# Nanobody substitutions against a Pseudomonas glutaredoxin

The target, a glutaredoxin from Pseudomonas: MKITLVKKVLADGQDCAKCKDVQRLLERGGHLQRIDRVMVADERNPASAGWMVAQHYGVDTAPFFVVRHDDGSEQVYTVFHEFLHQVLEAQ

The starting nanobody: QLQLVESGGGLVQAGGSLRLSCTASGSVDSMGWFRQGPGKEREFVAYIRISDGSTYYADSVKGRFTISRDNAKNTLYLQMNSLKSEDTAVYYCAALRTSPLIRVVWGKGTRVTVSS

Folding the sequences together gives this model.
């Protein structure tokens, strides 16, 4: 299983507020090492890699997660609590 | 290992047309065109999602540019009509591959110069 986090960087160079909250929750829960790749949709750079990923999956919010399983199936999570429960805390 | 090769750039008079091509050396999941004008940052031009053929355009090129793809040739096209001097830029092909990890790959670019 491979997990990609896509986050937004605002025009002032800071992560979006929701992105900061998700980062903290992942840290507190000991889950940061579960993230295989972080990609950035940068408001100052409309050619940033995170922008292409968001367009591909039809996502207009940040942060979001793309979970790719070994069988090639994918799920996109735009709600952190769902990602936490269904992916990180699933046994 | 995925490589993108652009072609079709050149010098053209305002009001003219050009067609850009970008061939990918392997499978891709989405492709797009970006450009960087003199003294400017790279900007989005047009995008196509391969699975369903959905297309998207920057407001500055809507109605003038058409993105398309030949899946058999693994080739992306950008038809540019009614060219303006502000369209002068290096045009870059970009591709998204989702397996095994999500990544974006860029071509080296092809130069388009629109003379007034």

The site had two parts: a helical stretch of the target carrying A49, M52, V53, Q55, H56 and Y57, and neighbouring strands carrying K2, T4, R37, M39 and R68. Numbering runs sequentially along each chain, without an antibody scheme.

All structures and binding effects here were computed, so they are plausible estimates rather than measurements. Each mutant was made from the best design so far, called the reference, and compared with it.

1. T98V/L101S in the binder gave predicted binding about equal to that of the starting design. Valine lost threonine's hydrogen bond to target R68, and serine gave up leucine's packing against target K2 and R37. The contacts did not explain why these losses cost so little. Neither substitution was kept.

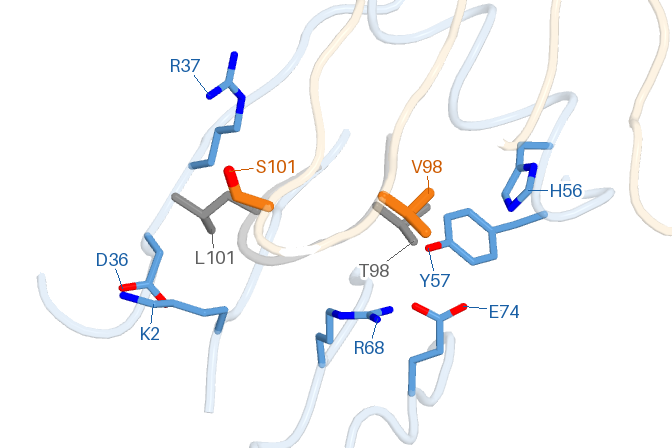
T98V/L101S near target K2, R37, H56 and R68, with old side chains gray, new ones orange and target residues blue. These views use one predicted model apiece and draw its polar contacts as dashes; the text follows the consensus of the predictions, so the two can differ.

2. With Y56D/R103Q, predicted affinity rose sharply. Binder Y56 had only grazed target Q55, whereas aspartate formed a hydrogen bond with it. Binder position 103 stayed marginal, though removing a positive charge near target R37 may have eased repulsion. Either substitution could have contributed, and the pair became the reference.

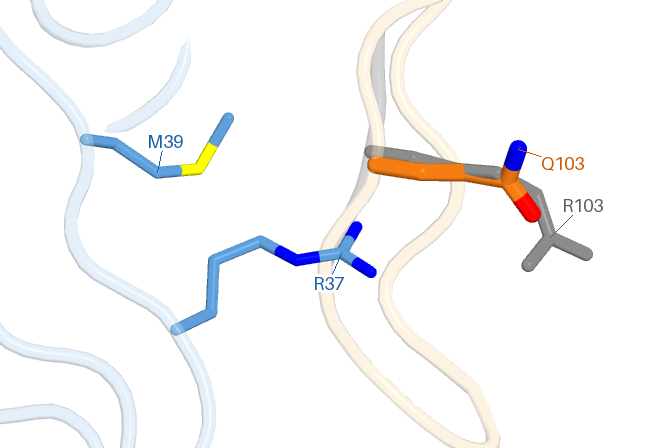
R103Q beside target R37 and M39.

3. Given S30V/L96V, the mutant was expected to fall far short of the reference. Binder S30 had hydrogen-bonded to target H56, while L96 had rested against target M52, V53 and H56. Valine lacks serine's hydroxyl and leucine's reach, so both interactions may have suffered, but the mutant could not be placed reliably on the target. It was dropped.

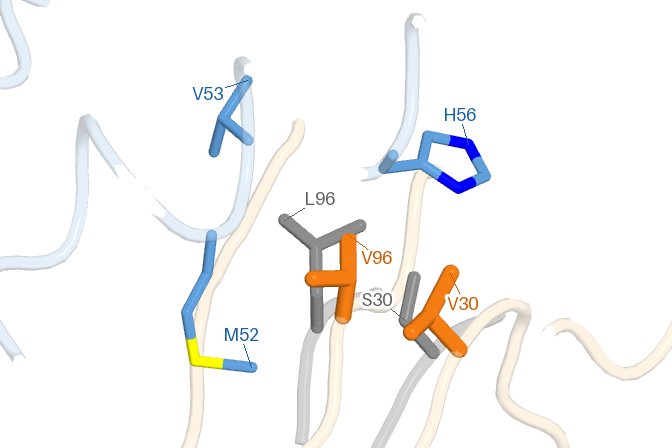
S30V/L96V with target M52, V53 and H56.

4. The binder with I102P was predicted to outbind the reference. Proline retained the backbone hydrogen bond to target R37 and the packing against T4 and M39, but lost touch with V53, Y57 and V66. Its ring restricts the backbone, so it may have held the loop in a shape suited to the target's strand. I102P was carried forward.

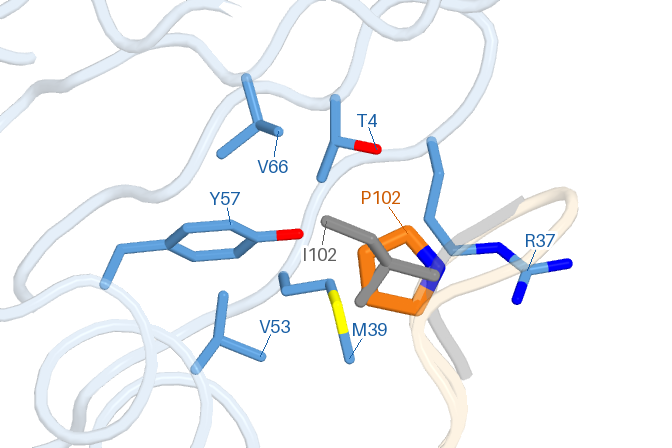
I102P among target T4, R37, M39, V53, Y57 and V66.

5. T98E produced looser modelled binding than the reference. Threonine had simply leaned on target H56. Glutamate added a hydrogen bond there and a salt bridge to target R68, but also brought its negative charge close to target E74. That repulsion, or the cost of stripping water from a charged group, may have outweighed the new bonds. Threonine stayed.

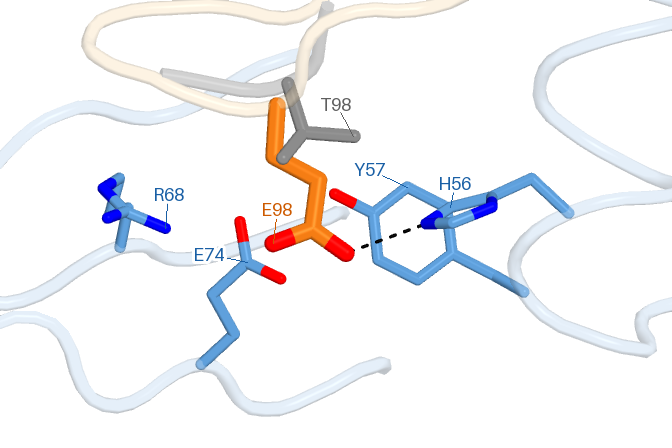
T98E with target H56, Y57, R68 and E74.

6. As a result of P102V, much predicted affinity was lost. Valine preserved the backbone bond to target R37 and the contacts with T4 and M39, and it also reached V53 and V66. Like isoleucine, it touched more of the target than proline yet fared worse, suggesting that backbone shape mattered more than extra packing. Proline was retained.

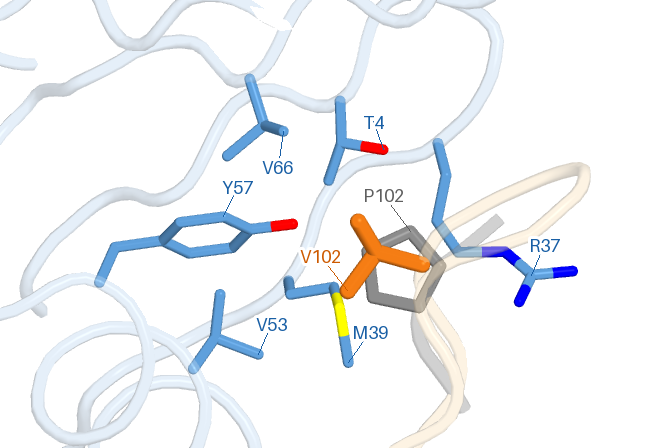
P102V among target T4, R37, M39, V53 and V66.

7. Given R97V/V104L, the mutant was expected to surpass the reference. Binder position 97 made no lasting target contact in either form. Leucine at 104 met target A49 and M52 as valine had, and binder F34 gained contact with M52. The longer side chain may have filled this hydrophobic patch better, though an indirect effect of R97V was also possible. Both joined the reference.

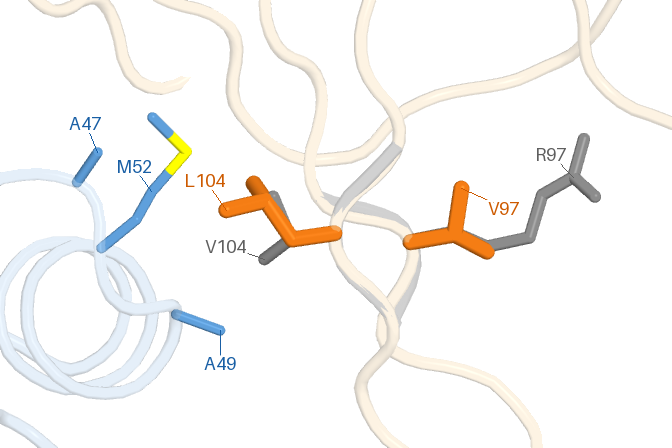
R97V/V104L with target A47, A49 and M52.

8. The binder with G32W/P102Y was predicted to underperform the reference by a wide margin. Tryptophan lay against target M52, which glycine had only brushed, and hydrogen-bonded to Q55. Tyrosine spread beyond proline's footprint and bonded to target Y57. Meanwhile, binder Y47 and L96 both lost target M52, and Y47 lost its bond to the target H56 backbone. The added bulk may have displaced existing contacts, and the pair was discarded.

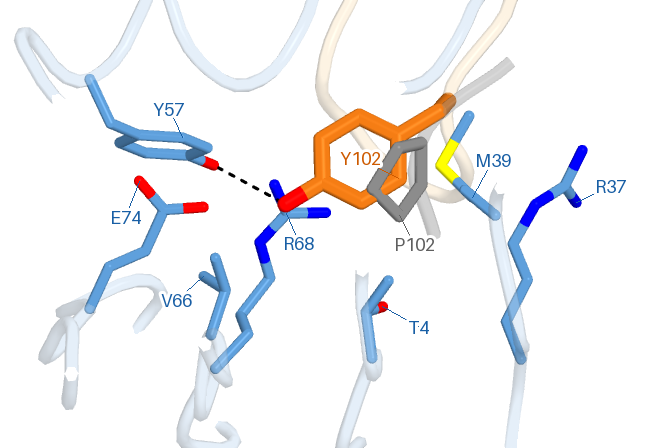
P102Y with target T4, R37, M39 and Y57.

9. Y47F produced predicted binding roughly equivalent to the reference. Phenylalanine kept the packing against target M52 and Q55 but could not hydrogen-bond to the H56 backbone. This suggested that the ring did most of the work and the hydroxyl was dispensable. The reference kept tyrosine.

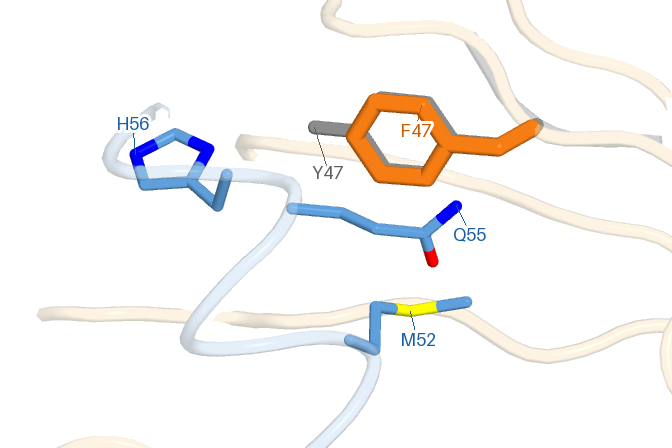
Y47F beside target M52, Q55 and H56.

10. With R49K/D56S, computed affinity was essentially unchanged. Lysine reproduced arginine's packing against target H56 and its bond to that residue's backbone. Serine hydrogen-bonded to target Q55, which aspartate only skimmed in this reference. Similar polar chemistry apparently sufficed, and neither substitution was adopted.

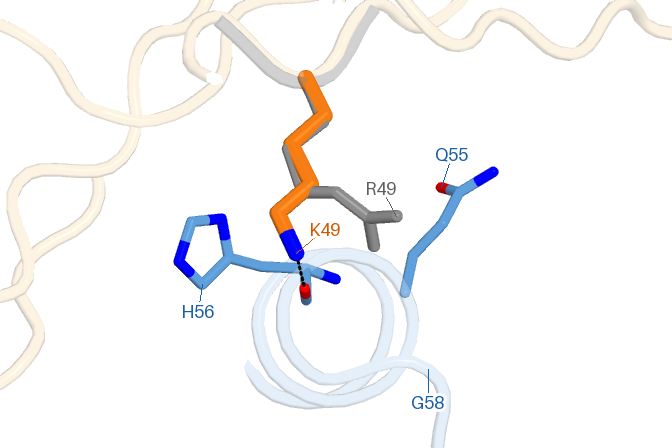
R49K near target Q55, H56 and G58.

11. Given L101G, binding was expected to fall well below that of the reference. Leucine had covered target K2, D36 and R37, whereas glycine made only a glancing contact with R68. Binder S99 also lost its hydrogen bond to target R68. Because serine at 101 had been tolerated in mutant 1, albeit in a different background, glycine's flexibility may have mattered beyond the lost packing. Leucine stayed.

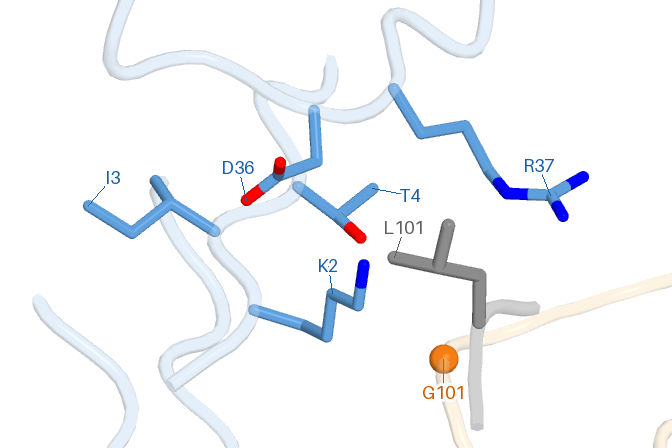
L101G with target K2, I3, T4, D36 and R37.

12. The binder with S30M/Y47T underperformed the reference in the prediction. Methionine touched target M52, Q55 and H56 but lacked serine's hydrogen bond to H56. Threonine kept contact with target M52 and bonded to Q55, while giving up tyrosine's ring and its bond to the H56 backbone. Either loss could have been responsible, and the pair was set aside.

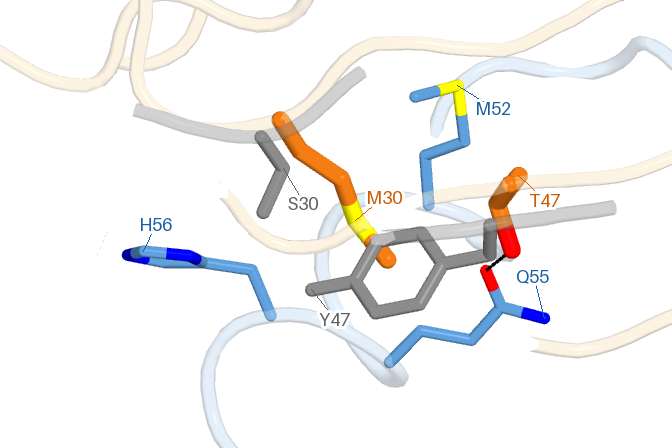
S30M/Y47T beside target M52, Q55 and H56.

13. V28T/D56Y produced weaker predicted binding than the reference. Binder position 28 had no stable target contact before or after, and both residues at 56 only grazed target Q55, so the direct contacts offered little explanation. Together with mutant 2, the result hinted that tyrosine suited position 56 poorly, although neither mutant isolated it. The reference stood.

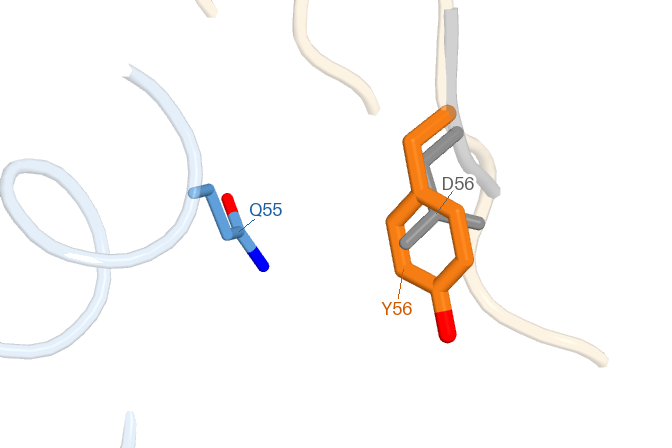
D56Y near target Q55.

14. As a result of L96Q, predicted affinity dropped steeply. Leucine had nestled against target M52, V53 and H56, and with glutamine no dependable bound arrangement emerged. A polar amide was probably a poor match for this largely hydrophobic patch. Leucine was retained.

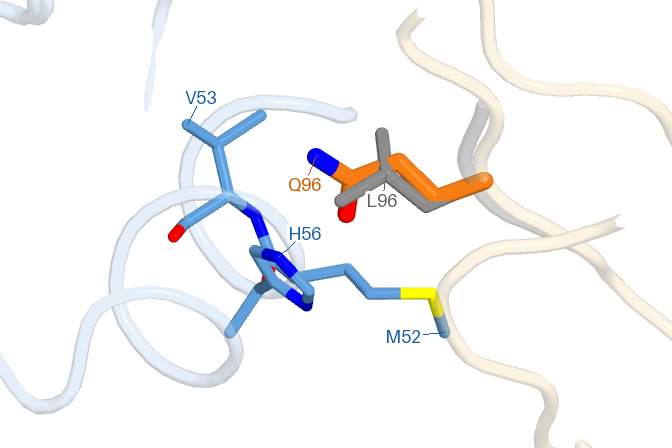
L96Q, overlaid on the reference's pose, with target M52, V53 and H56.

15. Given S30K/Y47D, the mutant was expected to bind far less well than the reference. Lysine hydrogen-bonded to target Q55 in place of serine's bond to H56. Aspartate lost tyrosine's packing against target M52 and Q55, along with its bond to the H56 backbone. Charged groups may have been ill suited to the surface around M52, and neither was kept.

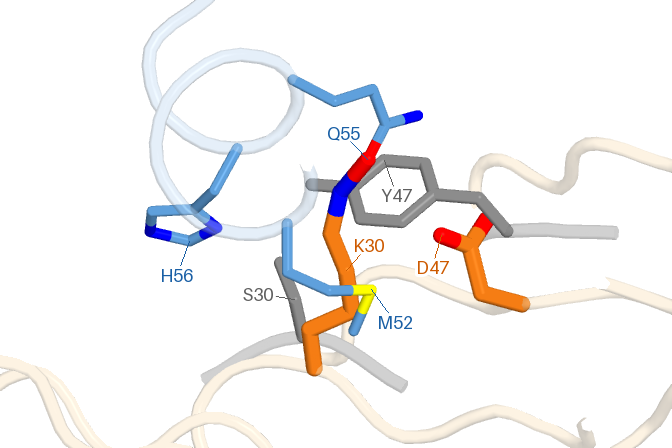
S30K/Y47D with target M52, Q55 and H56.

16. The binder with P102A was predicted to trail the reference. Alanine kept the backbone bond to target R37 and touched M39 instead of T4. Since both smaller and larger side chains had fared worse than proline, its backbone constraint seemed a likelier explanation than size. Proline stayed.

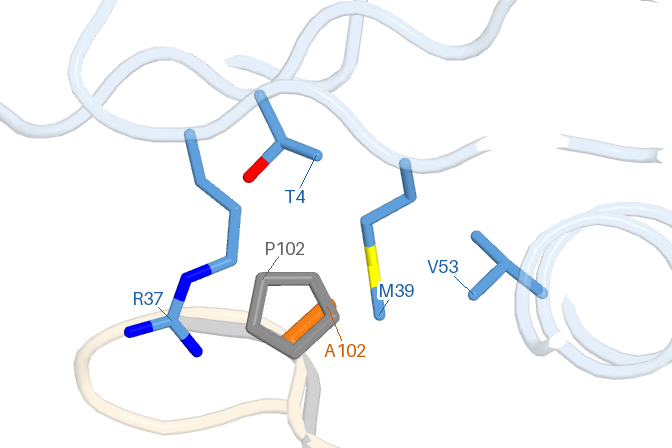
P102A among target T4, R37, M39 and V53.

The best design overall was mutant 7, which carried Y56D/R97V/I102P/R103Q/V104L. It was predicted to bind far better than the start, with a confidently modelled interface.

Its sequence: QLQLVESGGGLVQAGGSLRLSCTASGSVDSMGWFRQGPGKEREFVAYIRISDGSTDYADSVKGRFTISRDNAKNTLYLQMNSLKSEDTAVYYCAALVTSPLPQLVWGKGTRVTVSS

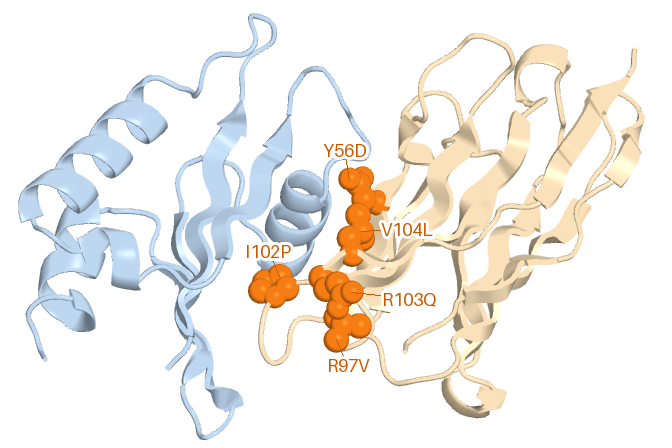
The final complex, with the target pale blue, the binder pale orange and side chains that differ from the start as orange spheres.

Against this target, the predictions favored hydrophobic cover for the helix around A49, M52 and V53. On the binder, that meant leucine at 96, an aromatic ring at 47 and leucine at 104, the last tested only alongside R97V. Around this core they favored polar partners for target Q55 and H56: serine at binder position 30, arginine or lysine at 49, and aspartate or serine at 56, all inferred from paired substitutions. Binder F34, R42 and W106 met target A47 but were never varied.

Along the target's strands, the predictions favored proline at binder position 102, with its backbone bonded to target R37, flanked in the best design by L101 and Q103. They disfavored glutamine at 96, glutamate at 98, glycine at 101 and every alternative tried at 102, as well as pairs that added bulk at 32 and 102 or replaced both S30 and the ring at 47. Extra contacts alone were a poor guide to predicted binding.